Q: The target is a bacterial peptidyl-prolyl cis-trans isomerase, and its site mixes hydrophobic side chains with charged and polar ones. How can a minibinder cover the oily surface while giving the polar groups partners to replace water?

The target sequence is MPAAHILMTTTVGPMTLELDAENAPKTVENFLSYVADGFYDGTIFHRVIDNFMIQGGGFTADMEQKETKAPIENEANNGLKNAHGTIAMARTQDPHSATAQFFINVQDNDFLNHTGENMQGWGYTVFGKVTQGEDVLDKIRCVQTGGQAGHQDVPVEPIIIESVTVIDD

The starting 83-residue binder is GGSDRDSVQFPPSEESLRAFFEQYEGNLEAALRPISSLLGDIEDREEQLRTARSLKRVLESTGYSEEEKRRIREEIERVLRRR

In silico complex, binder last:
């Protein structure tokens, strides 16, 4: 199964990601279904923590959460690591609860990796990596943040995902 | 999934917390912001207190200097006082 390539265009620039359909097939299928719906267009990176990760894909710039599809199975047991530049699925405490929200690691976050199929060890499913636009990632990770609408670590100036599209090789 | 509760959180195991401290070894300042954010985002107070106790316990077994451990303990306490 070939890798899927996406272009994520943000208000601070574009990033290209390569998605790993071989090792995270359900996660990649789910993510691409939201892409096909235009779901991510107009969402923001609403939680930005330098030296850790940037999280987005669930809220509009007005901090309104978008309604999602059914949750998916956790695939963090796929051997992929939460290394710097990888994209992974956010979720609730339930390991099998990911829907639309994702995060991009801006640190090697080994503490998020799968260690066992239990509530304590499932970890977070990596499903791809940034292949171009690390300068954009660096810009996002460093922005000023504050509290907004009951959330912390929210960029003071919204960083908007303008579009996410599948690109040809 | 869940409404505004989708997040990235501390895994509850001591193995994962040890890995957390190890990834910032030699760069204490880089760890303070993630500690504040991850611990502060735990909505359930009892869980937050349990996680803080686990962080402190694991911290004491790390190779961090005593000054580094003091800075981390102070940050944990600062987060807990916000509740």
């Amino acid at each position: 199964m070939p890798a899927a390539h996406i272009l994520m265009t943000t208000t601070v620039g574009p990033m290209t990601l390569e998605l790993d359909a071989e090792n995270a097939p359900k996660t990649v299928e789910n993510f691409l279904s939201y892409v096909a719906d235009g779901f991510y267009d107009g969402t923001i990176f609403h939680r930005v923590i330098d030296n850790f990760m940037i999280q987005g894909g669930g809220f509009t710039a007005d901090m309104e959460q978008k309604e999602t599809k059914a949750p998916i199975e956790n695939e963090a047991n796929n051997g992929l690591k939460n290394a710097h530049g990888t994209i992974a699925m956010a979720r609730t405490q339930d390991p099998h609860s990911a829907t639309a929200q994702f995060f991009i690691n801006v640190q090697d976050n080994d503490f998020l990796n799968h260690t066992g199929e239990n509530m304590q060890g499932w970890g977070y499913t990596v499903f791809g990596k940034v292949t171009q636009g690390e300068d954009v990632l660096d810009k996002i990770r460093c922005v000023q943040t504050g509290g907004q609408a009951g959330h912390q670590d929210v960029p003071v100036e919204p960083i908007i995902i303008e579009s996410v599209t599948v690109i040809d090789d | 999934g869940g409404s505004d509760r989708d997040s990235v959180q501390f895994p509850p195991s001591e193995e994962s917390l040890r890995a957390f401290f190890e990834q910032y070894e030699g760069n204490l300042e880089a760890a303070l912001r993630p500690i504040s954010s991850l611990l502060g985002d735990i909505e359930d107070r009892e869980e937050q207190l349990r996680t803080a106790r686990s962080l402190k316990r694991v911290l004491e077994s790390t190779g961090y200097s005593e000054e580094e451990k003091r800075r981390i303990r102070e940050e944990i306490e600062r987060v807990l006082r916000r509740r």

A: The binder's N-terminal loop sets Val8 among the target's Phe52, Phe103, Leu112 and Tyr124, while two helices cover the neighboring surface. All structures and binding effects here are computed by a model, not measured. Each variant edits the template, meaning the best binder so far.

Q: What happens with F20Q, R33K and S37G?

A: The predicted effect is strongly negative. In the template, Phe20 rests on target Phe111, and Arg33 and Ser37 both engage target Ile49 and Asp153. The variant has no reliable placement, so weakening of either patch is only an inference.

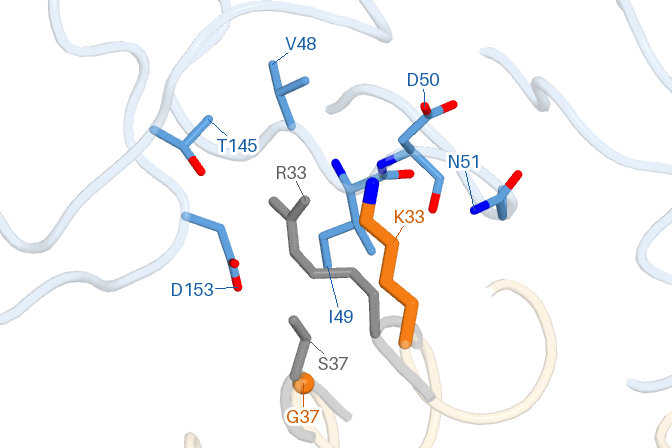
R33K and S37G are overlaid on the template's pose near target Ile49 and Asp153, with old side chains gray, new ones orange and target residues blue. Here and below, any dashes link polar atoms that lie close in one sampled model; some don't hold up in repeat predictions, and the text doesn't count them.

Q: And S7D, P11Y and F20K?

A: These too have a strongly negative predicted effect, leaving the pose uncertain. Binder Ser7 normally hydrogen bonds to target Arg47, while Pro11 and Phe20 lie against target Phe111. Lysine may cover that ring poorly, but the three edits cannot be separated.

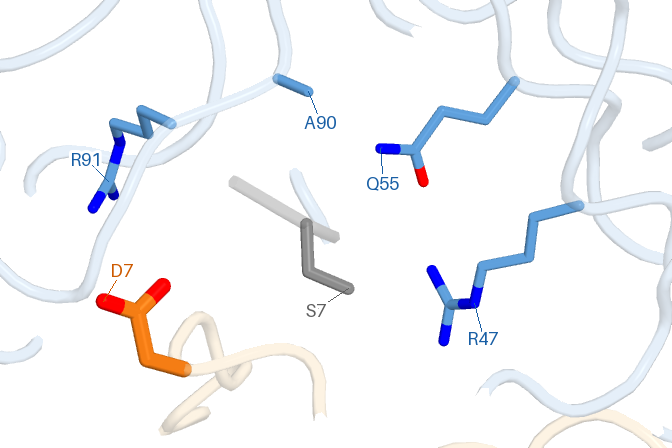
S7D is overlaid on the template's pose near target Arg47 and Arg91.

Q: How about S7Y, V8N and A19F?

A: The prediction is sharply negative, with no dependable pose. Asparagine would bring a polar amide into the hydrophobic pocket that binder Val8 fills, and the two new rings might crowd their surroundings.

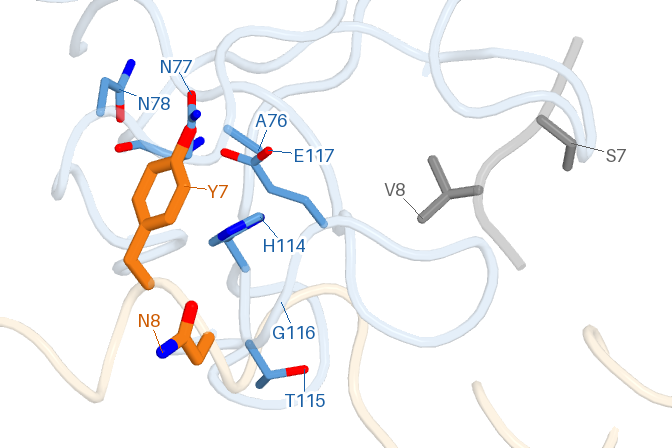
V8N and S7Y are overlaid on the template's pose, with target Asn77, His114 and Thr115 drawn.

Q: What do S13H, Y24I and L38Q do?

A: Their predicted effect is large and negative, and the new contacts are unknown. Isoleucine cannot reproduce binder Tyr24's hydrogen bond to the backbone of target Asn51. Glutamine probably suits target Phe52 and Phe111 less well than the binder's nonpolar Leu38.

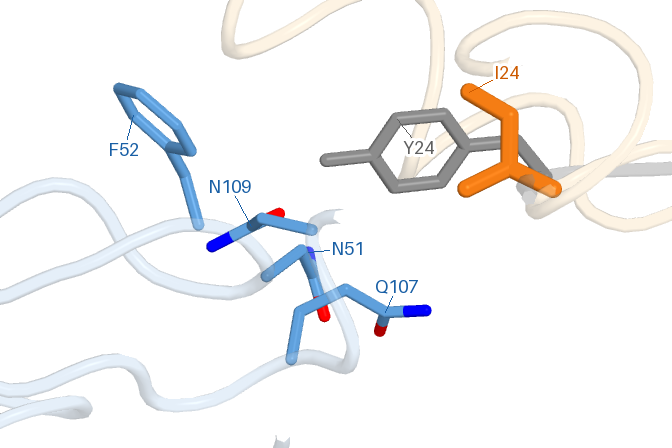
Y24I is overlaid on the template's pose near target Asn51 and Gln107.

Q: What about G1S, Y24F and S37A?

A: The predicted effect is negative. Without their hydroxyls, binder Phe24 and Ala37 lose hydrogen bonds to target Asn51 and Asp153, respectively, though Ala37 still meets target Ile49. Binder Gln23 also loses bonds to the target backbone, and position 1 stays free. These losses seem to outweigh new bonds from binder Arg5 and Ala30.

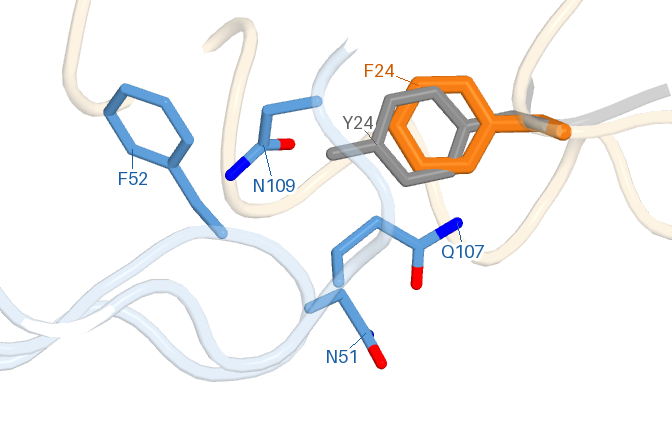
Y24F is shown beside target Asn51, Phe52 and Gln107.

Q: And F10Y, P11N and A19G?

A: The modelled effect is heavily negative, and no clear pose emerges. All three original residues touch target Phe111, so more polar or smaller replacements may uncover it. Glycine could also loosen the binder's first helix.

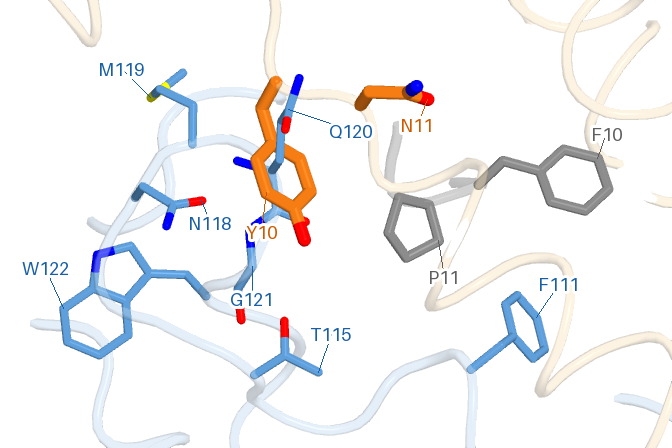
P11N and F10Y are overlaid on the template's pose near target Phe111 and Gln120.

Q: How do V8I, L38I and E47D fare?

A: Their predicted effect is negative. Binder Ile8 stays in the pocket and adds target Met53, but loses its backbone hydrogen bond to target Arg47. Binder Ile38 keeps its partners, while the shorter Asp47 loses the bond to target Gln93. Hydrogen bonds also come and go elsewhere, suggesting that the fit shifts.

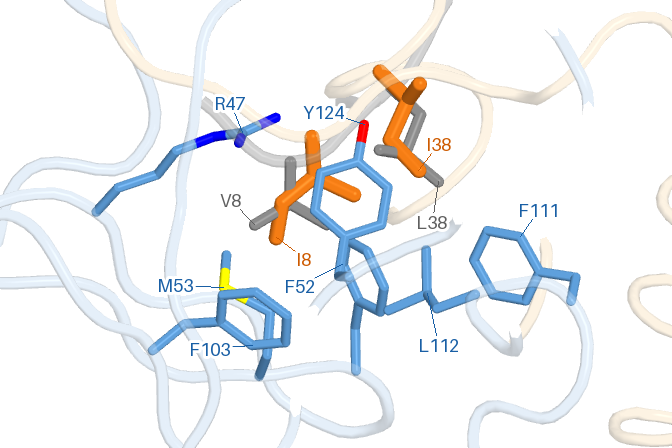
V8I and L38I are shown with target Arg47, Phe52, Met53 and Phe111.

Q: What follows from D6E, S7T and S16K?

A: The predicted effect is positive, and this variant becomes the template. Binder Glu6 keeps the bonds to target Gln55 and Thr99, and Thr7 those to target Arg47 and Arg91. Where binder Ser16 only grazes target Phe111, Lys16 lies along the target's Phe111, Thr115 and Gly121 and bonds to its Asn113 backbone. Lysine's long hydrocarbon stem and polar tip plausibly suit that mixed surface, although no edit is isolated.

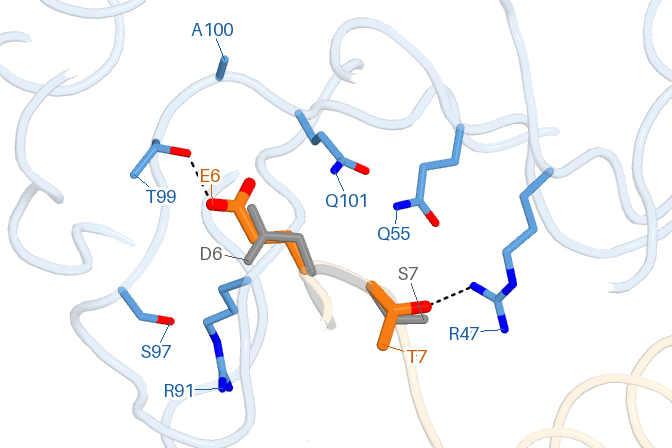
D6E and S7T are shown with target Arg47, Gln55, Arg91 and Thr99.

Q: On that template, what do T7V, Q9E and F20Y give?

A: They give a negative predicted effect. Binder Val7 keeps the backbone pairing with target Arg91 but has no hydroxyl for target Arg47. Binder Glu9 and Tyr20 retain the earlier contacts, making that missing bond a plausible cause.

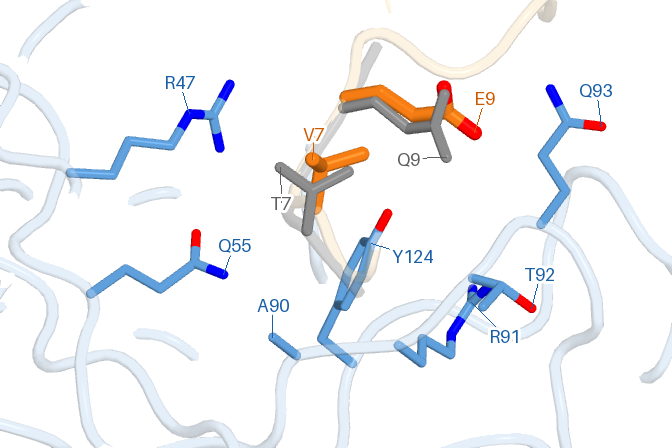
T7V and Q9E are shown with target Arg47, Arg91 and Tyr124.

Q: And F10E, Y24K and L38G?

A: Here the prediction is strongly negative, without a trustworthy pose. Charges replace binder rings that touch target Phe111 and Asn51, and glycine removes the side chain bridging target Phe52 and Phe111. Much of that packing is probably lost.

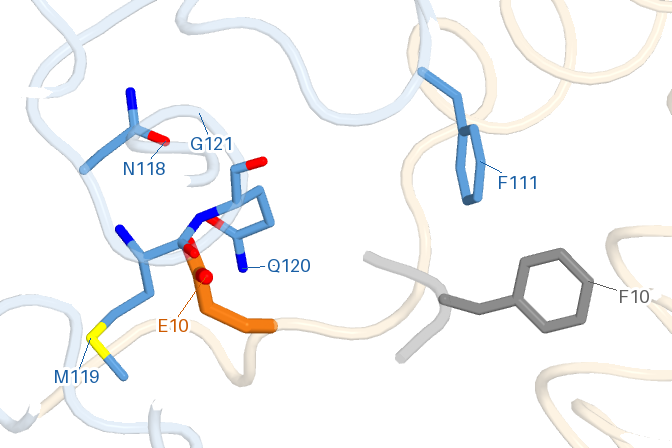
F10E is overlaid on the template's pose near target Phe111 and Gln120.

Q: What about V8F, S37D and E47D?

A: A large negative effect is predicted, and the placement is unresolved. Phenylalanine may be too bulky for the pocket, and binder Asp37 could repel target Asp153. Binder Glu47 has little contact to lose in this template.

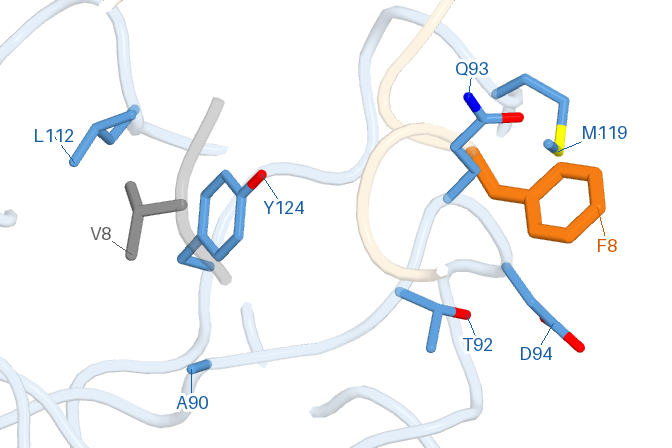
V8F is overlaid on the template's pose near target Ala90, Leu112 and Tyr124.

Q: How do E6Y, Q23Y and R33T compare?

A: The computed effect is negative. Binder Tyr6 touches more of the target but loses the bond to its Thr99, and binder Tyr23 gives up target Asn109, Asp110 and Phe111. Binder Thr33 lacks arginine's salt bridge to target Asp153 and bonds to target Val48 and Thr145. The added packing apparently cannot compensate.

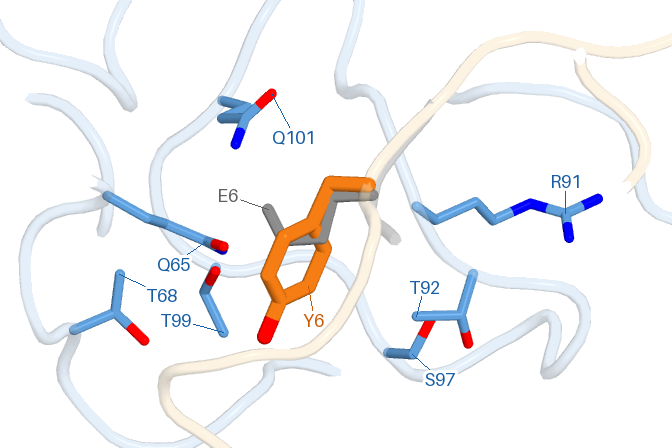
E6Y is shown with target Arg91, Thr92, Thr99 and Gln101.

Q: And R5T, A19H and Q23K?

A: The predicted effect is severely negative, with no settled pose. The template's Arg5 bonds to target Gly150 and His151, Ala19 sits against target Phe111, and Gln23 bonds to target Asn109 and Asp110. Lysine cannot accept hydrogen bonds as glutamine's amide does, which may contribute.

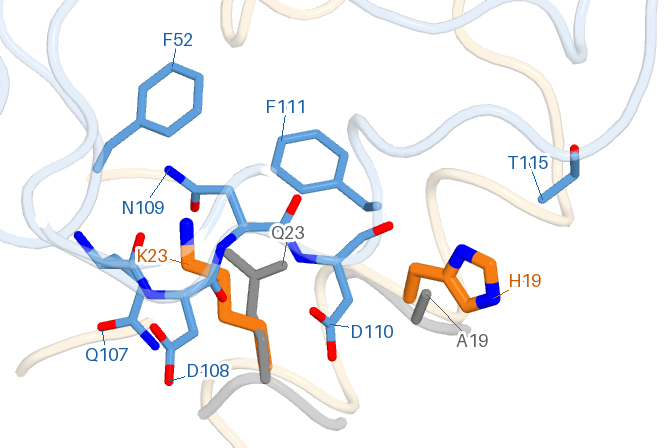
Q23K and A19H are overlaid on the template's pose near target Asn109, Asp110 and Phe111.

Q: What happens with V8E, Q23S and R33N?

A: The effect is predicted to be strongly negative, and the binder cannot be placed reliably. Its Glu8 would bury a charge in the hydrophobic pocket, while its Ser23 and Asn33 may fall short of the former polar partners.

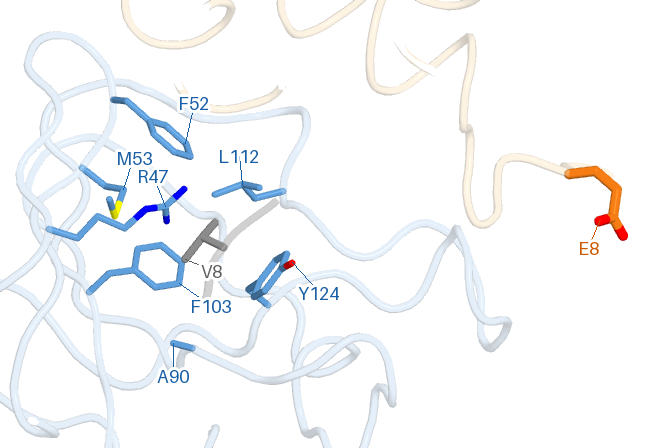
V8E is overlaid on the template's pose near target Phe52, Phe103 and Leu112.

Q: What about R5F, V8A and F20L?

A: These bring a large negative predicted effect and an uncertain pose. Binder positions 8 and 20 stay hydrophobic but shrink, perhaps underfilling the pocket and exposing target Phe111. Binder Phe5 also lacks arginine's hydrogen-bonding groups.

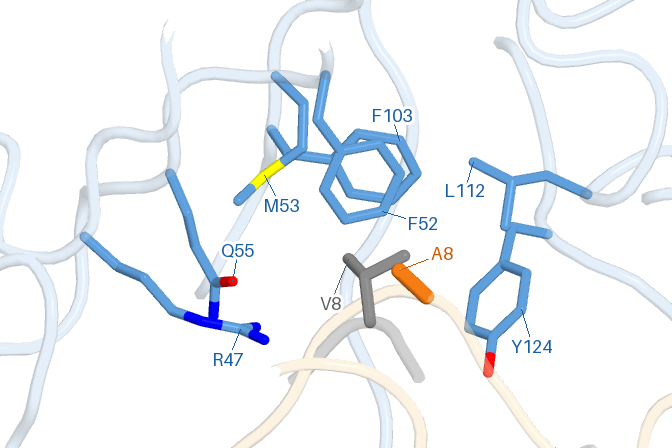
V8A is shown with target Phe52, Phe103, Leu112 and Tyr124.

Q: And Q9E, E15N and F20L?

A: Again the prediction is strongly negative, with no firm placement. Binder Gln9 bonds to target Tyr124 through its backbone, and Glu15 only brushes target Thr115. Since the earlier Q9E variant keeps its pose, suspicion falls on losing the binder's Phe20 ring, though that is unproven.

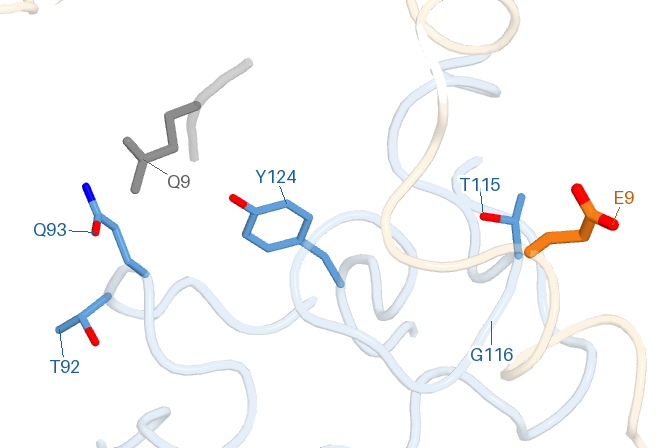
Q9E is overlaid on the template's pose near target Gln93 and Tyr124.

Q: How do G2L, S3G and P34V fare?

A: Their predicted effect is positive, so they join the template. Binder Leu2 makes no lasting contact, Gly3 skims target Thr92, and Val34 keeps target Phe52 while leaving Asn51. Binder Glu47 gains packing against target Gln93, but binder Ala30 and Arg33 lose bonds to target Asn51 and Thr145. The contacts do not readily explain the gain, though replacing proline might steady the second helix.

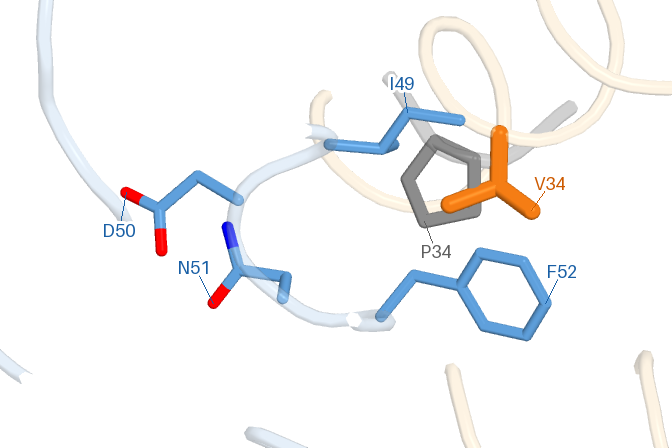
P34V is shown with target Ile49, Asn51 and Phe52.

Q: Which design is best overall?

A: This last variant, carrying G2L, S3G, D6E, S7T, S16K and P34V. Relative to the start, the predicted effect is strongly positive, and the modelled interface is confident.

Its sequence is GLGDRETVQFPPSEEKLRAFFEQYEGNLEAALRVISSLLGDIEDREEQLRTARSLKRVLESTGYSEEEKRRIREEIERVLRRR

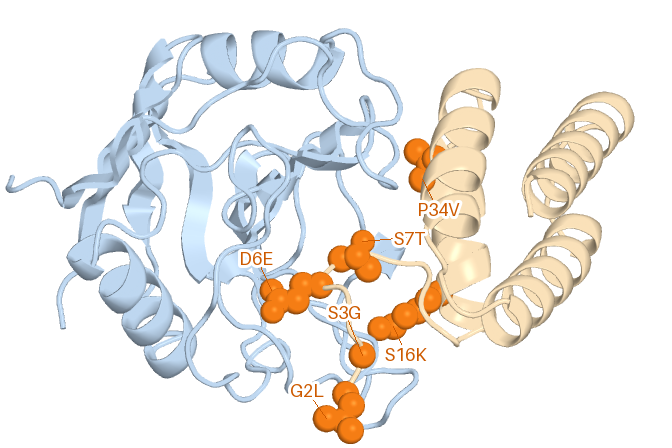
The whole final complex shows the target in pale blue, the binder in pale orange and side chains that differ from the start as orange spheres.

Q: So what does this target want from a binder?

A: The edits come in groups, so each preference is an inference. In the binder's loop, the predictions favor valine at 8 for the hydrophobic pocket, a small hydroxyl-bearing residue at 7 for target Arg47, and an acidic residue at 6 for target Thr99. Around target Phe111, they favor the binder's nonpolar Phe10, Pro11, Ala19, Phe20 and Leu38, with Lys16 reaching alongside. Binder Val34 suits target Phe52.

At the polar rim, they favor binder Gln23 for target Asn109 and Asp110, binder Tyr24 for target Asn51, and binder Arg33 and Ser37 for target Asp153. Binder Asp41 pairs with target Arg47 but is never varied. The predictions argue against resizing position 8 or making it polar, putting charges in place of the rings beside target Phe111, and removing the hydroxyls or long polar side chains that bond to the rim.